Target, a regulatory protein from Streptosporangiaceae: MRTIPIPVDVSMLRISCAKAPRPRLVSKETGEIKRDRDGNPIYEVTLLVEDEAGRMELVKVYVTPEPQIAPGDEVVPVGLAASIWEQAGRWGIAYRARSIIPAGSAGAGVG

Starting nanobody, numbered sequentially along the chain: EVQLLESGGGEVQPGGSLRLSCAASGFTFSSYNMSWYRQAPGKQREWVSVILPDGFTYYAESVKGRFTISRDNAKNTLYLQMSSLRAEDTAVYYCAKIKGFLGSPGNGGPHYWGQGTLVTVKP

All structures and binding effects here are predicted by computation, not measured.

## Variant 1: S104W

What happens when tryptophan replaces Ser104 in the binder's CDR3?

Prediction: The substitution is expected to be very damaging. Ser104 hydrogen-bonds to target Lys60, whereas the variant has no reliable binding pose. Losing that bond, adding bulk, or both may be responsible.

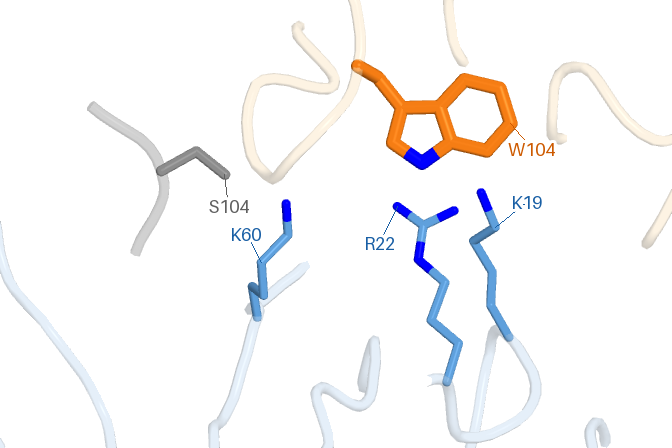
S104W overlaid on the earlier pose near target Lys19, Arg22 and Lys60, with the old side chain gray, the new one orange and target residues blue. Here and below, any dashes link polar atoms that lie close in one sampled model; the description keeps to bonds found in a majority of the models.

## Variant 2: G103A

How does the starting design respond to alanine at Gly103 in CDR3?

Prediction: Modelled affinity falls sharply. Gly103 lightly brushes target Lys60, Tyr62, Ile93 and Tyr95, and with alanine the binder cannot be placed confidently. Even a methyl group may crowd this spot.

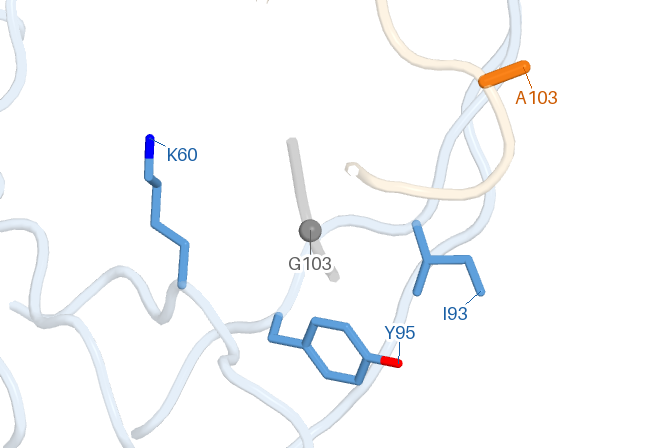
G103A overlaid on the earlier pose, with target Lys60, Ile93 and Tyr95.

## Variant 3: G103S

What does a small polar side chain, serine, do at binder position 103?

Prediction: The computed effect is strongly negative. Glycine's light contacts give way to an uncertain pose, suggesting that a hydroxyl cannot compensate for lost space or backbone freedom.

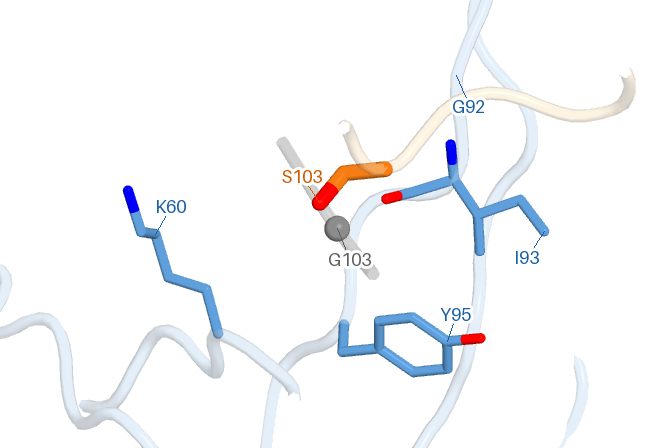
G103S overlaid on the earlier pose, with target Lys60, Gly92, Ile93 and Tyr95.

## Variant 4: S104Y

How does tyrosine compare with the binder's Ser104?

Prediction: Expected affinity drops steeply. No dependable pose replaces the one in which serine bonds to target Lys60. Tyrosine also has a hydroxyl, but its ring probably holds it too far out to serve the same role.

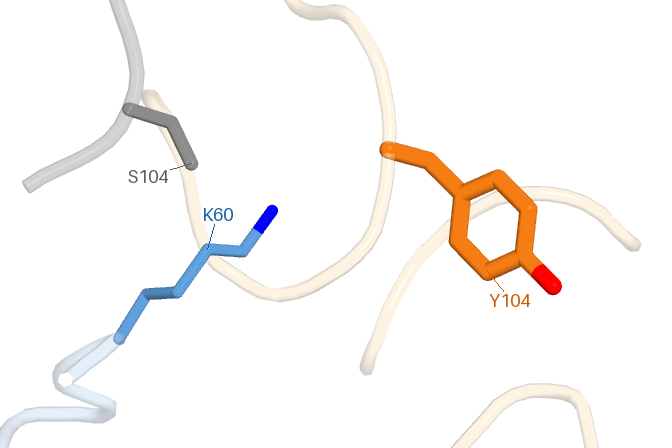
S104Y overlaid on the earlier pose, with target Lys60.

## Variant 5: G100V

What follows from replacing CDR3 Gly100 with valine?

Prediction: Valine is predicted to be damaging. Gly100 only grazes target Leu58, and the variant's placement is uncertain. A branched side chain may restrict the loop's shape.

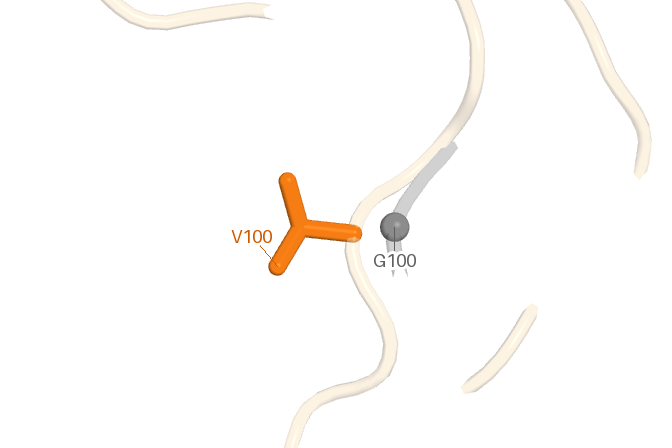
G100V overlaid on the earlier pose, with no target residue close enough to draw.

## Variant 6: G103K

How does a long, charged lysine fare in place of the binder's Gly103?

Prediction: There is a large fall in modelled affinity. Where glycine rests beside target Lys60, lysine yields no credible pose. Charge repulsion may contribute, but neutral alanine and serine also fare badly, which points to a need for glycine itself.

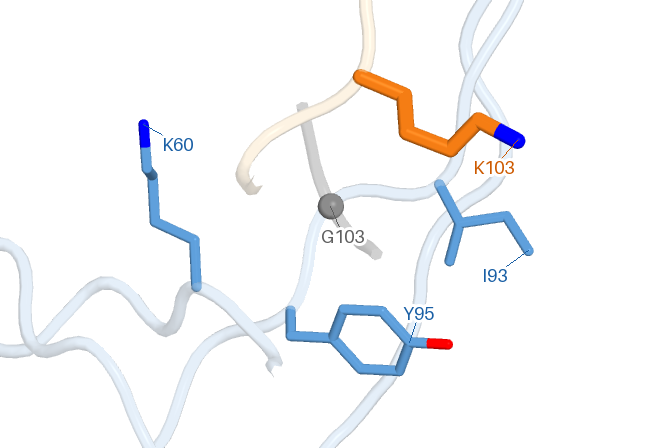
G103K overlaid on the earlier pose, with target Lys60, Ile93 and Tyr95.

## Variant 7: F101V

What happens when CDR3 Phe101 becomes valine?

Prediction: Computed affinity rises greatly, and this variant replaces the starting design as the running best. Phenylalanine lies against target Thr46 and Leu58, while valine contacts Leu58, Val59 and Lys60. Its compact, branched side chain favors an extended backbone and may fit this target strand better. The gain comes despite the loss of a salt bridge between binder Asp54 and target Lys19.

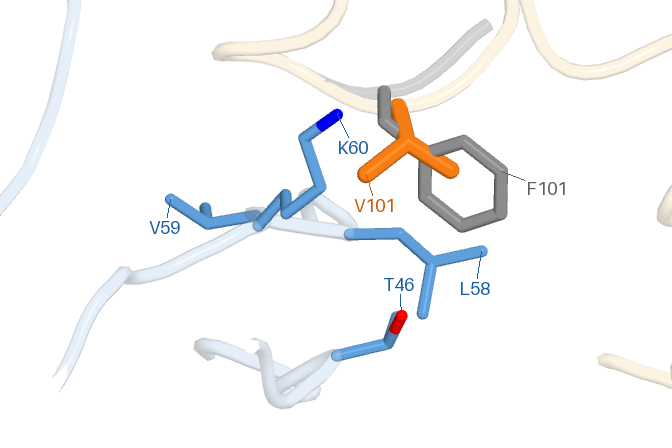
F101V with target Thr46, Leu58, Val59 and Lys60.

## Variant 8: L52Y

With F101V carried forward, what does tyrosine do at Leu52 in CDR2?

Prediction: It is expected to be highly damaging. Leu52 nestles against target Ala18 and Lys19, but the tyrosine variant cannot be positioned reliably. The rigid ring may be too large for that space.

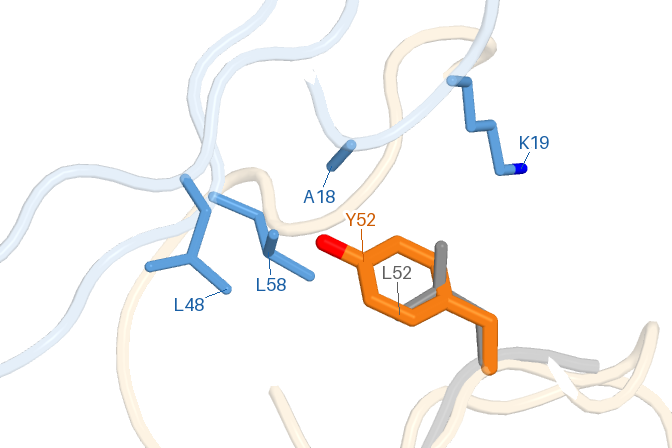
L52Y overlaid on the earlier pose, with target Ala18, Lys19, Leu48 and Leu58.

## Variant 9: L102E

What is the effect of glutamate at Leu102 in CDR3?

Prediction: The modelled effect is strongly negative. Leu102 contacts target Glu57 and Val59, and its backbone hydrogen-bonds to those of Leu58 and Lys60. Glutamate leaves no trustworthy pose, plausibly because it removes hydrophobic contact and brings a like charge near Glu57.

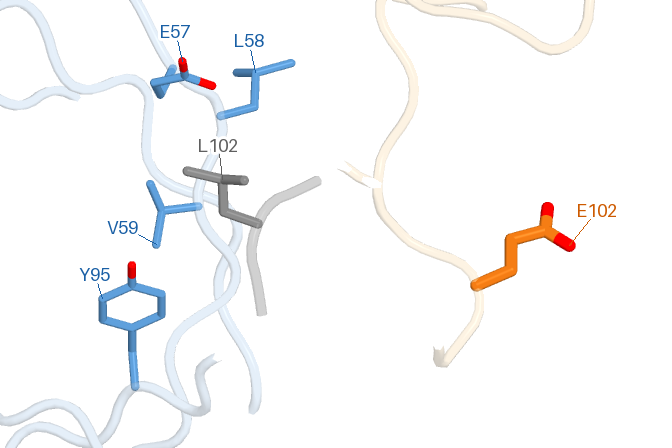
L102E overlaid on the earlier pose, with target Glu57, Leu58, Val59 and Tyr95.

## Variant 10: L102F

How does phenylalanine compare with leucine at binder position 102?

Prediction: Computed affinity falls. Phe102 keeps the contacts with target Glu57 and Val59 and the backbone bonds to Leu58 and Lys60, so the contacts do not explain the decline.

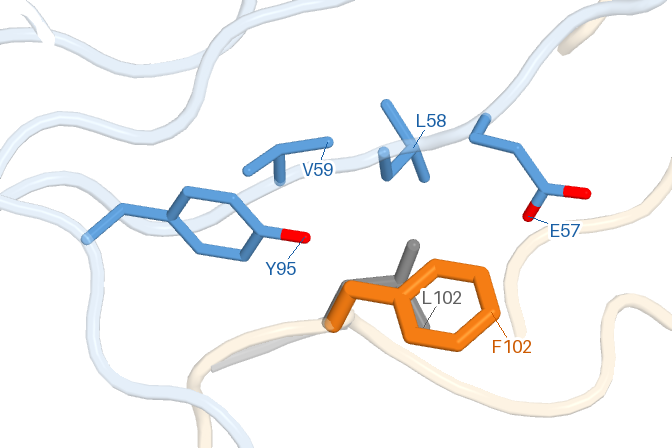
L102F with target Glu57, Leu58, Val59 and Tyr95.

## Variant 11: I98R

What if arginine replaces Ile98 in CDR3?

Prediction: The substitution is predicted to be severely damaging. Ile98 makes only glancing contact with target Met56, yet arginine leaves the pose unresolved. Isoleucine may support the loop in a way that a long, charged residue cannot.

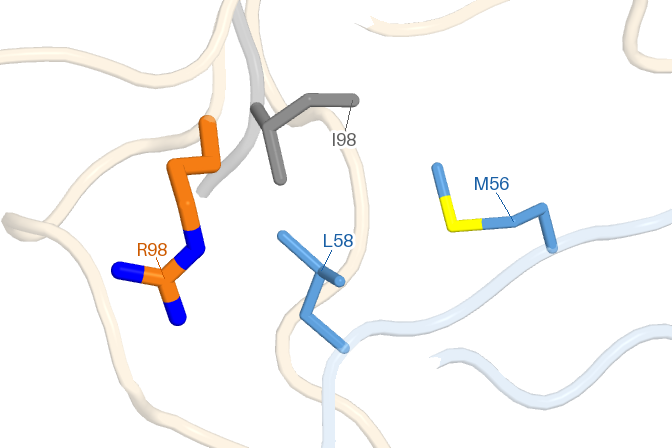
I98R overlaid on the earlier pose, with target Met56 and Leu58.

## Variant 12: K99I

How does exchanging CDR3 Lys99 for isoleucine affect the design?

Prediction: The expected effect is negative. Lysine just reaches target Glu57, whereas isoleucine has no consistent target contact, and binder Pro105 loses its contact with target Trp85. Weaker charge attraction or a shifted loop could account for this.

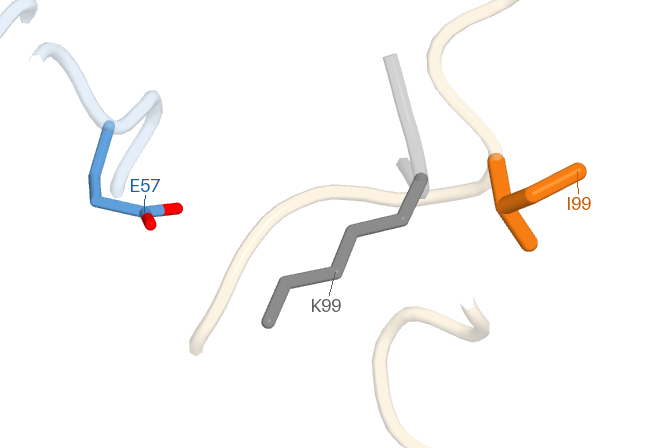
K99I with target Glu57.

## Variant 13: G100M

What does a flexible methionine do at the binder's Gly100?

Prediction: Modelled affinity falls a long way. Glycine's faint contact with target Leu58 is replaced by an uncertain placement. Since both branched and unbranched residues do harm, the loop may need a backbone conformation that favors glycine.

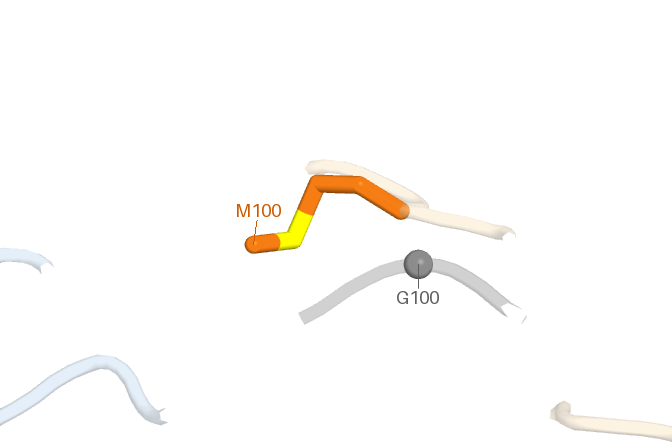
G100M overlaid on the earlier pose, with no target residue close enough to draw.

## Variant 14: P53D

What follows when CDR2 Pro53 becomes aspartate?

Prediction: Aspartate is predicted to be advantageous, and P53D joins F101V in the running best. Proline has no lasting target contact, while Asp53 forms a salt bridge with target Lys19. This charge pairing apparently outweighs the lost contact between binder Pro105 and target Trp85.

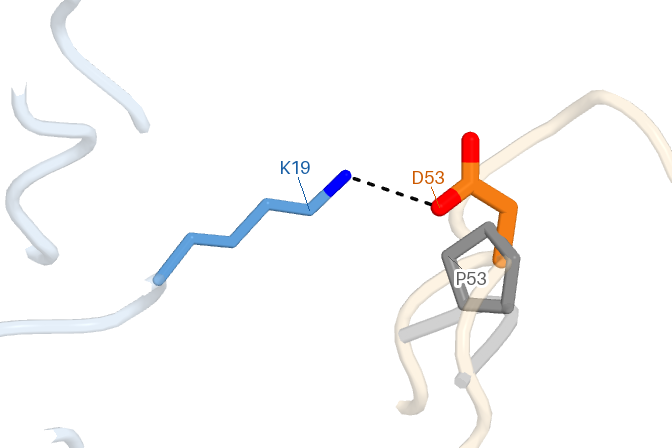
P53D with target Lys19.

## Variant 15: S104P

How does the running best respond to proline at its Ser104?

Prediction: Expected affinity drops sharply. Proline lacks the hydroxyl that serine offers target Lys60, and no convincing pose emerges. With tryptophan and tyrosine also damaging, the position seems to need a small hydrogen-bonding residue.

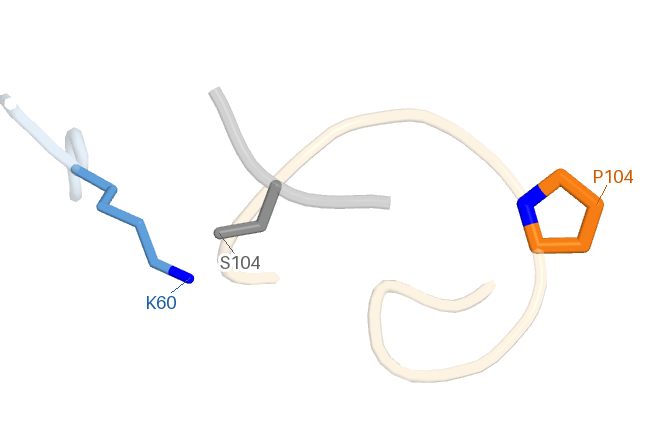
S104P overlaid on the earlier pose, with target Lys60.

## Variant 16: Y58F

What happens when CDR2 Tyr58 becomes phenylalanine?

Prediction: The computed effect is positive, and Y58F is kept. Tyrosine hydrogen-bonds to the backbone of target Ala18 and lies against Ala18 and Leu48. Phenylalanine gives up the bond, keeps that packing and adds target Ser16, Cys17 and Gly72, while binder Phe56 also gains contact with Gly72. Without the hydroxyl, the ring may settle more closely onto the surface.

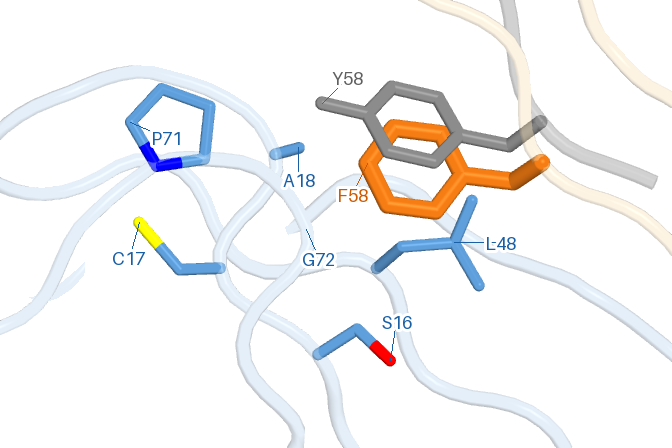
Y58F with target Ser16, Cys17, Ala18, Leu48, Pro71 and Gly72.

## What the predictions favor

The best design overall carries P53D/Y58F/F101V and is predicted to bind far better than the starting nanobody.

Final sequence: EVQLLESGGGEVQPGGSLRLSCAASGFTFSSYNMSWYRQAPGKQREWVSVILDDGFTFYAESVKGRFTISRDNAKNTLYLQMSSLRAEDTAVYYCAKIKGVLGSPGNGGPHYWGQGTLVTVKP

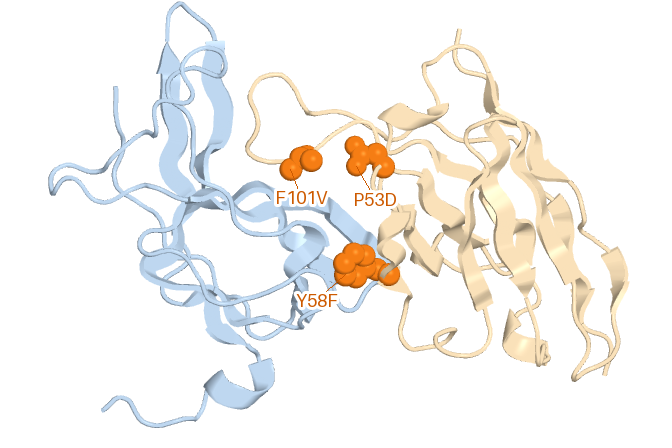
The final complex, with the target pale blue, the binder pale orange and the side chains of P53D/Y58F/F101V as orange spheres.

The predictions favor a CDR3 that pairs with the target strand from Glu57 to Lys60. On the binder, that means compact Val101, leucine at 102 with its backbone hydrogen bonds, and Ser104 bonding to target Lys60. Gly100, Gly103, Ile98 and Lys99 are best retained, however slight their contacts.

In CDR2, the models favor acidic residues facing target Lys19, which forms salt bridges with both Asp53 and Asp54 in the final complex. They also favor leucine at binder position 52 and phenylalanine at 58, beside target Ala18. Framework contacts, not varied here, add to the interface: binder Trp47 lies against target Leu48, Glu50 and Met56, and binder Glu61 pairs with target Arg14.

The predictions argue against adding side chains at binder positions 100 and 103, aromatic rings at 52, 101, 102 or 104, proline at 104, arginine at 98 and glutamate at 102.